# Fitting a nanobody to a CoA-binding protein

The surface this nanobody covers, on a CoA-binding protein from Spirochaetales, is made of helices and neighbouring loops. One side presents a tyrosine and an arginine, and the other a largely nonpolar patch. All structures and binding changes here are computed, not measured.

Target: MTNPAERTVVVLGASDRTDRYSNRAVKELLAHGFKTIPVHPTVKTVYGLPVVPNLDSISPGVDTLTVYVSSQHASPMKESILKLKPKRVIFNPGAENEELEKALDREGIPWMHTCSLVLLSTGRF

Starting binder: EVQLVESGGGLVQAGESLRLSCAASGSIESLFLYGWYRQPPGKQREGVAAIAYNNIAAYAESVKGRFAISKANAKNTVYLQMNSLRPEDTAVYYCKVLQGPDFYWGQGTQVTVSS

In silico complex, binder last:
């Protein structure tokens, strides 16, 4: 069963600024009933959710890691991302990361270049 | 403030095609995402297709392979090409766009597919 409430989604680069797509992504994930973990080094809360400062404190069992940070910012997190062992990784527009994609391939973790908001809009998330 | 106008709906027979258009006007700056939704009779509104500014698109399973979303950026217009129509595609079709923090909805266009 794939009840959204049983699927944990980590939003890497979740902003508290409402004009950012990662902010909208948190809002839409909550509206669709997903368990949502926003991650940002300095933001404290987003839509009432506590924001986690990094990936290291998040337990395995993540359904989806959705990435909103550039490759320059995400590449130093490669080992933390692999340790997280998400069932899949989504690279949103502007977050494409060839180095991390190759590492995910070696670990057998599926990934895609897409847009989480497009997937949520169509029931494909 | 953005205004959306859908057009191209109508009555068709099963197996035929229709093309819906949705034109955005008003205070247009940068449209990030266009979507098509539908509300079948007696059912909740459901997402059908969406396309982002960089042409990343997705489709509901029920329409994949039959419907195609596209856009014309210069016209601020999104299209839904609906091929191989079935009676279960009968619905009011709405377009939706995202600009900044806000979603905007059209008023809808009726599509009726008879057997």
């Amino acid at each position: 069963m794939t009840n959204p409430a049983e699927r944990t989604v980590v939003v890497l680069g979740a902003s508290d600024r409402t004009d950012r797509y990662s902010n909208r992504a948190v809002k839409e994930l909550l509206a669709h009933g997903f368990k949502t973990i926003p991650v940002h080094p300095t933001v404290k809360t987003v839509y009432g959710l506590p924001v986690v400062p990094n990936l290291d404190s998040i337990s395995p069992g993540v359904d989806t890691l959705t990435v909103y940070v550039s490759s320059q910012h995400a590449s130093p997190m490669k080992e933390s991302i692999l340790k997280l062992k998400p069932k899949r990784v989504i690279f949103n527009p502007g977050a494409e990361n060839e180095e991390l994609e190759k590492a995910l391939d070696r670990e057998g973790i599926p990934w895609m270049h897409t847009c989480s908001l497009v997937l949520l809009s169509t029931g494909r998330f | 403030e953005v205004q959306l106008v859908e057009s191209g709906g109508g009555l068709v027979q099963a197996g035929e095609s229709l093309r819906l258009s949705c034109a955005a006007s008003g205070s247009i700056e940068s449209l990030f995402l266009y979507g098509w939704y539908r509300q079948p009779p007696g059912k909740q509104r459901e997402g059908v297709a969406a396309i982002a500014y960089n042409n990343i698109a997705a489709y509901a399973e029920s329409v994949k392979g039959r419907f195609a979303i596209s856009k014309a950026n210069a016209k601020n217009t999104v299209y839904l090409q609906m091929n191989s129509l079935r009676p279960e595609d009968t619905a009011v079709y709405y377009c939706k766009v995202l600009q900044g923090p806000d979603f905007y909805w059209g008023q809808g266009t009726q599509v009726t597919v008879s057997s």

Numbering runs sequentially along each chain, not by an antibody scheme. Target residues are labelled as such, and all others are the binder's. Each mutant is made from, and compared with, the baseline: the best design so far.

## The binding loops around target Y21 and R24

Q: After L33I/N54F/F103L, how well does this binder bind?

A: Less well, the prediction says. Residue 33 shifts from target V118 to target Y21 and L117, and F54 settles against target P93. L103 only grazes target R24, where phenylalanine lay against it. That loss may matter, but no substitution is isolated.

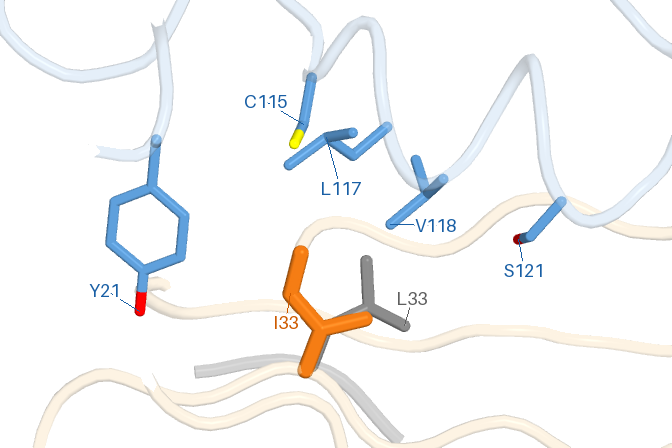
L33I, old side chain gray and new orange, with target Y21, L117 and V118 in blue. Each close-up shows one of several predicted models, with close polar atoms joined by dashes; the text goes by what most predictions agree on, which may be fewer bonds.

Q: How does S30G/A52T/L98W affect the thermodynamic favourability of binding?

A: It is predicted to go down. W98 trades target Y21 for target E28, while residue 30 still has no steady partner. T52 meets target C115 as F32 leaves it, and L33 and Y53 also lose contacts, suggesting that the added bulk unsettles neighbours.

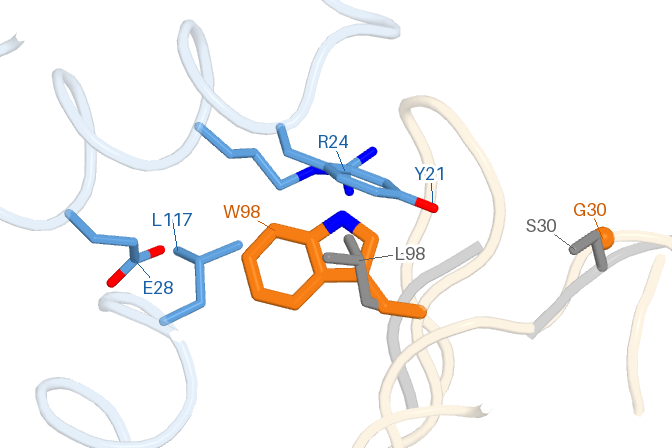
L98W and S30G, with target Y21, R24 and E28.

Q: Could you check whether F32Y/F103T gives the target a stronger partner?

A: Yes, a stronger predicted partner, which becomes the baseline. Y32 keeps target Y21 and C115 and adds target L117. T103 hydrogen-bonds to target R24, and framework Y37 to target S121. A small hydroxyl group plausibly suits arginine, a hydrogen-bond donor, though either substitution could be responsible.

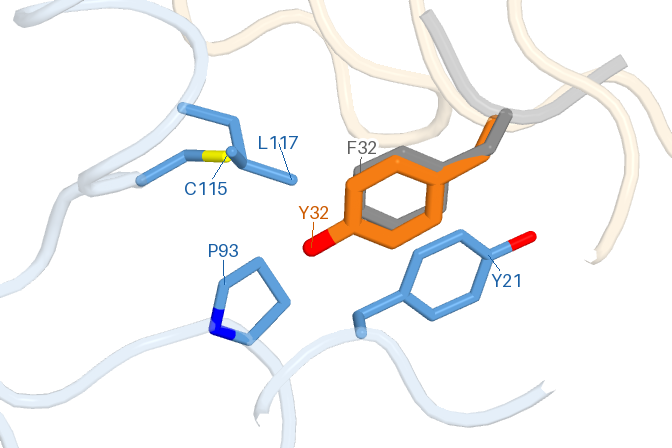
F32Y, with target Y21, C115 and L117.

## CDR2, CDR3 and their neighbours

Q: Does I51F/Y53W/P101Y tend to improve or spoil binding?

A: It is predicted to spoil it badly. In the baseline, I51 skims target V118, Y53 rests on target P93, and P101 lies against target T18 and D19. Larger rings may not fit, but the mutant cannot be placed reliably enough to tell.

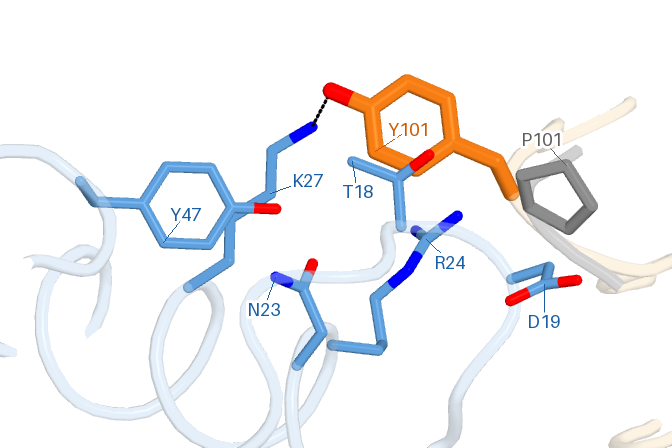
P101Y, with target T18, D19 and R24.

Q: Suppose I order A50K/P101D. Does it bind better or worse?

A: Far worse, by prediction, and its position on the target is uncertain. A50 had touched target V118, and P101 target T18 and D19. Lysine beside a nonpolar valine and aspartate beside another aspartate are both plausible liabilities.

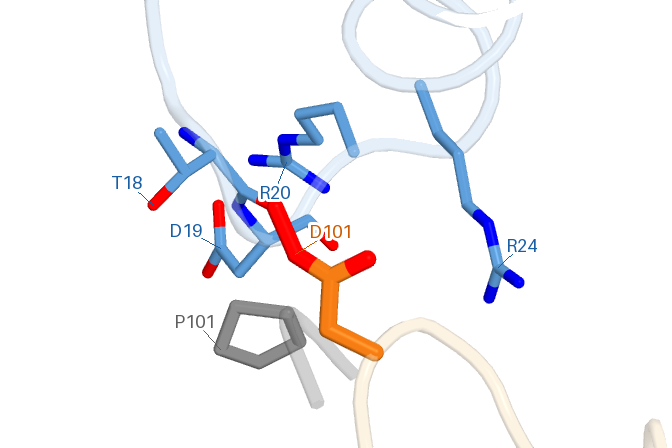
P101D, with target T18, D19 and R24.

Q: How well does the binder bind with L33Y/A58F?

A: Much less well, as computed, with no dependable arrangement to inspect. L33 had nestled against target L117 and V118, and A58 against target T122. Aromatic rings may need more room than this helix leaves.

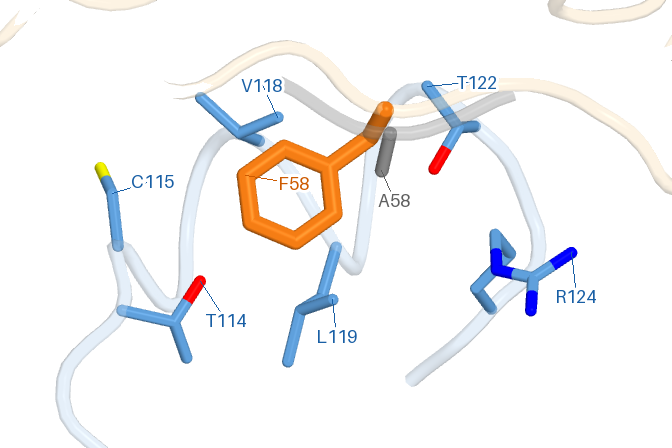
A58F, with target V118, L119 and T122.

Q: What does Y32F/L33D do to the favourability of binding?

A: It falls sharply in the prediction. F32 moves toward target D19, R20 and R24, and Y37 loses its bond to target S121. D33 leaves target V118 but stays against target L117. Holding a carboxylate against leucine, partly away from water, is a likely cost.

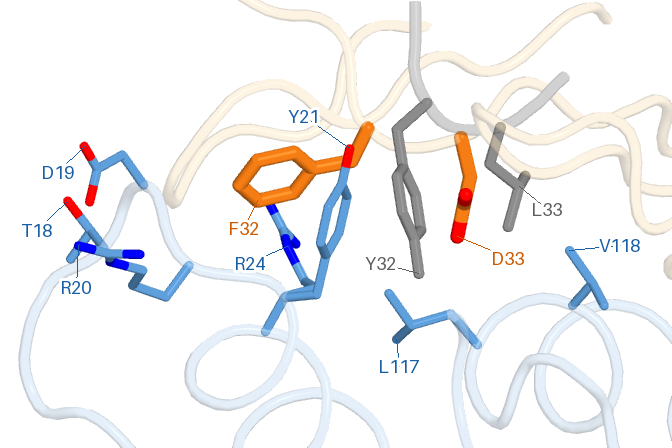
Y32F and L33D, with target Y21, R24, L117 and V118.

Q: Does G100Y/D102W give the target a stronger partner?

A: No, a much weaker predicted one. Where glycine hardly touched, Y100 covers target D19, R20 and Y21 and bonds to the backbone there, but W102 finds no steady partner. Y37 and P101 lose hydrogen bonds, and K96 now lies near target R24. Removing the aspartate may leave those positive charges less well balanced.

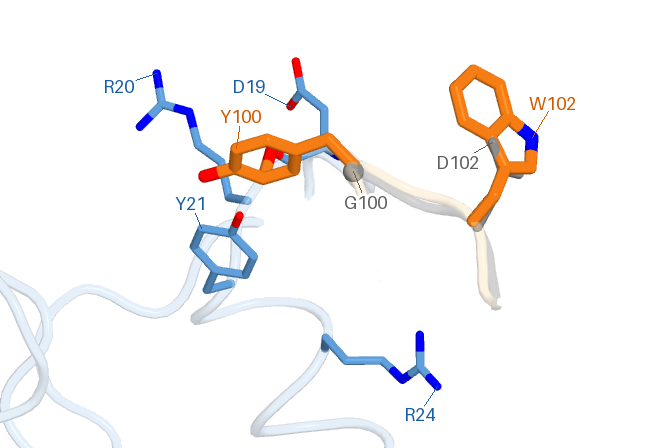
G100Y and D102W, with target D19, R20, Y21 and R24.

## Around the helix bearing target V118

Q: Would A58T/P101V improve binding or spoil it?

A: It is expected to spoil it severely. T58 extends alanine's contact with target T122 to target V118 and L119. V101 stays on target T18 and D19 but loses the backbone bond to target R24. Crowding at 58 or losing proline's rigidity could be responsible.

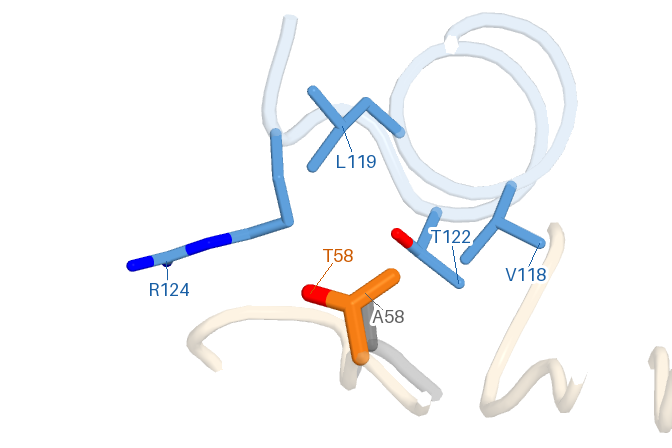
A58T, with target V118, L119 and T122.

Q: If I order Y32F/A57T, should I expect better or worse binding?

A: Better; predicted binding improves, and this becomes the baseline. F32 leaves target C115 and spans target D19, R20, Y21, R24 and L117. Y37 now bonds to the backbone of target S121, while P101 loses its bond to target R24. T57, like alanine, only brushes target V118, so its contacts reveal little. Since Y32F also accompanied L33D, the aspartate looks the likelier cause of that earlier drop.

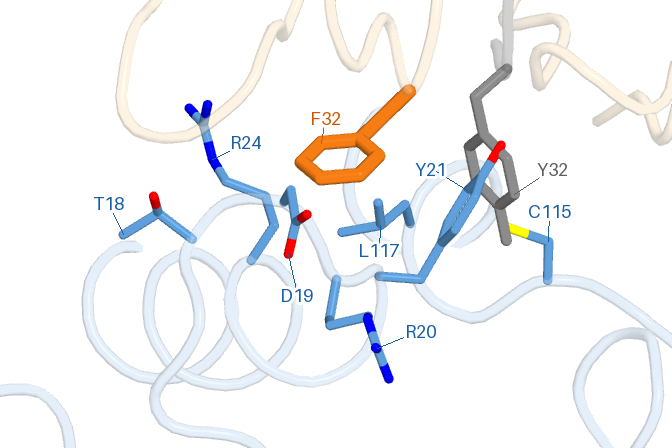
Y32F, with target D19, R20, Y21, R24 and L117.

Q: After S30K/A50L, how well does it bind?

A: Far less well, as modelled. K30, replacing a loosely engaged serine, bonds to the backbone of target D19. Residue 50 moves from target V118 to target S121 and T122, while L33 and Y37 lose their hold on that serine. As with lysine, position 50 may lack room.

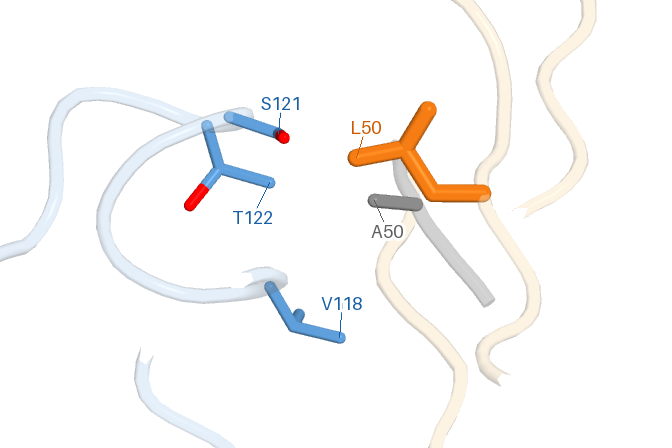
A50L, with target V118, S121 and T122.

Q: How does the favourability of binding respond to S30T/A58K?

A: It is computed to drop steeply. Residue 30 stays marginal, while K58 adds target L119 to alanine's contacts with target V118 and T122. Phenylalanine, threonine and lysine at 58 all accompany large losses, suggesting a size limit, although none is tested alone.

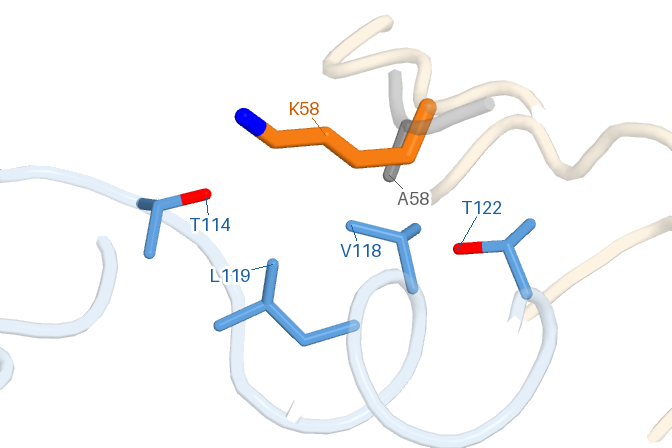
A58K, with target V118, L119 and T122.

## CDR2 beside target Y21 and P93

Q: Could you check whether A52S/Y53S/N54D makes a stronger partner?

A: Yes, it is predicted to, and all three substitutions join the baseline. S53 hydrogen-bonds to target Y21, which Y53 only skimmed. S52 remains lightly engaged, and D54 rests on target P93 as asparagine did. The new bond is a plausible explanation, but it is not isolated.

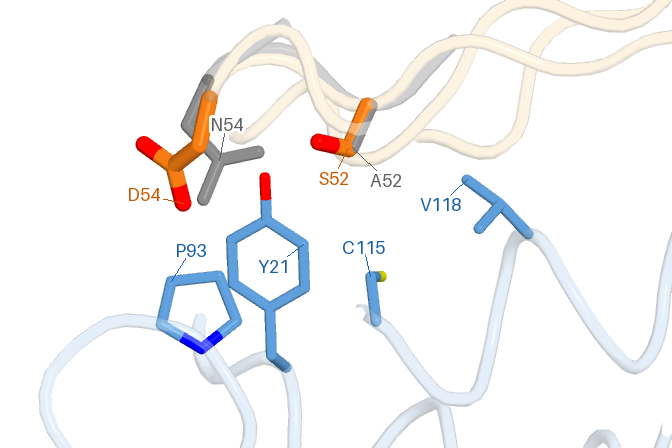
A52S and N54D, with target Y21, P93 and C115.

Q: Does I51T/S53R/I56G tend to help or harm binding?

A: It tends to harm predicted binding. R53 lies against target Y21 with a backbone hydrogen bond in place of serine's bond, and residue 51 stays peripheral. G56 gives up isoleucine's packing against target T114 and C115, which may leave a gap and loosen the loop.

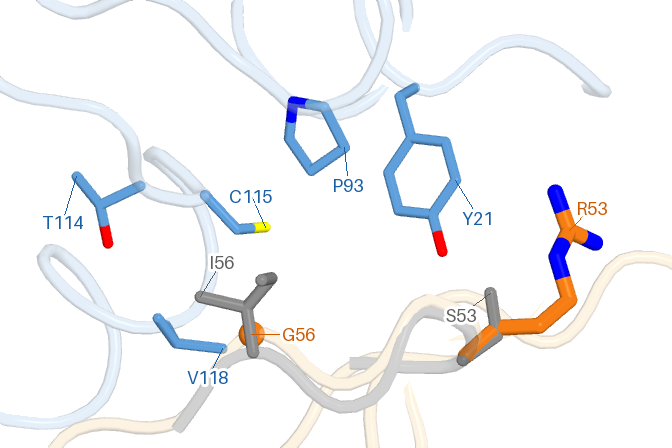
I56G and S53R, with target Y21, T114 and C115.

## CDR3 along target R24, K27 and E28

Q: I'm considering ordering F32Y/L98A. Does it bind better or worse?

A: Much worse, according to the prediction. Y32 hydrogen-bonds to target R24 but loses target D19, R20 and L117. A98 is too short to keep leucine's packing against target R24 and E28. The new bond apparently cannot repay the lost contact.

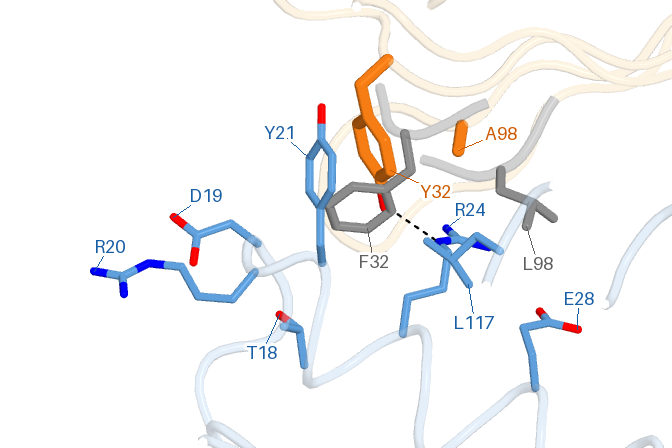
F32Y and L98A, with target Y21, R24 and E28.

Q: After D54E/P101L, how well does the binder bind?

A: About as well as before, by prediction, so the baseline stays. E54 eases away from target P93. L101 keeps target T18, loses the backbone bond to target K27 and reaches target Y47. These changes may be minor, or may cancel.

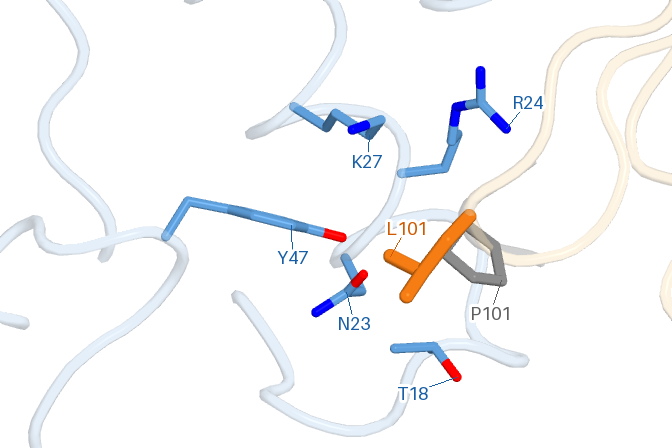
P101L, with target T18, K27 and Y47.

## The whole interface

The best design carries A52S/Y53S/N54D/A57T/F103T, with position 32 back at phenylalanine. It is predicted to bind far better than the start, and its interface is modelled with confidence.

Final binder: EVQLVESGGGLVQAGESLRLSCAASGSIESLFLYGWYRQPPGKQREGVAAISSDNITAYAESVKGRFAISKANAKNTVYLQMNSLRPEDTAVYYCKVLQGPDTYWGQGTQVTVSS

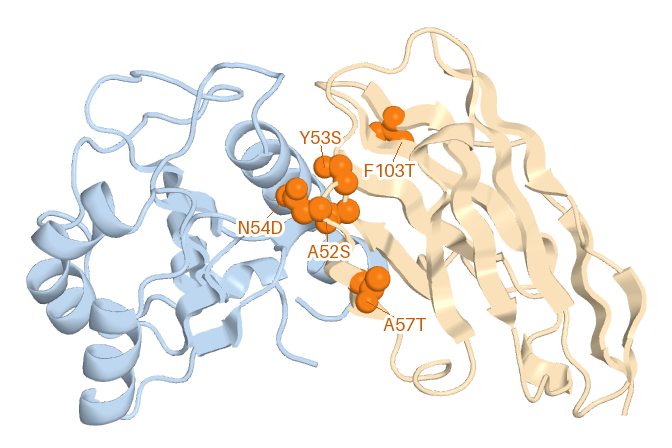
The final complex, target pale blue and binder pale orange, with side chains that differ from the start as orange spheres.

The predictions favor a nonpolar centre: aromatic F32 across target Y21 and its neighbours, L33 on target L117 and V118, and I56 on target T114 and C115. They also favor L98 along target R24 and E28, and small alanines at 50 and 58 facing the helix bearing target V118.

Around that centre they favor hydrogen bonds: small hydroxyl-bearing S53 and T103 to target Y21 and R24 respectively, Y37 to the backbone of target S121, and backbone bonds linking CDR3 with target R24 and K27. Acidic E61 forms a salt bridge with target R124.

Because substitutions come in groups, each preference is an inference. The predictions argue against enlarging 50 or 58, putting charge or a ring at 33, trimming 56 or 98, and loading CDR3 with large aromatics, even where they add contacts.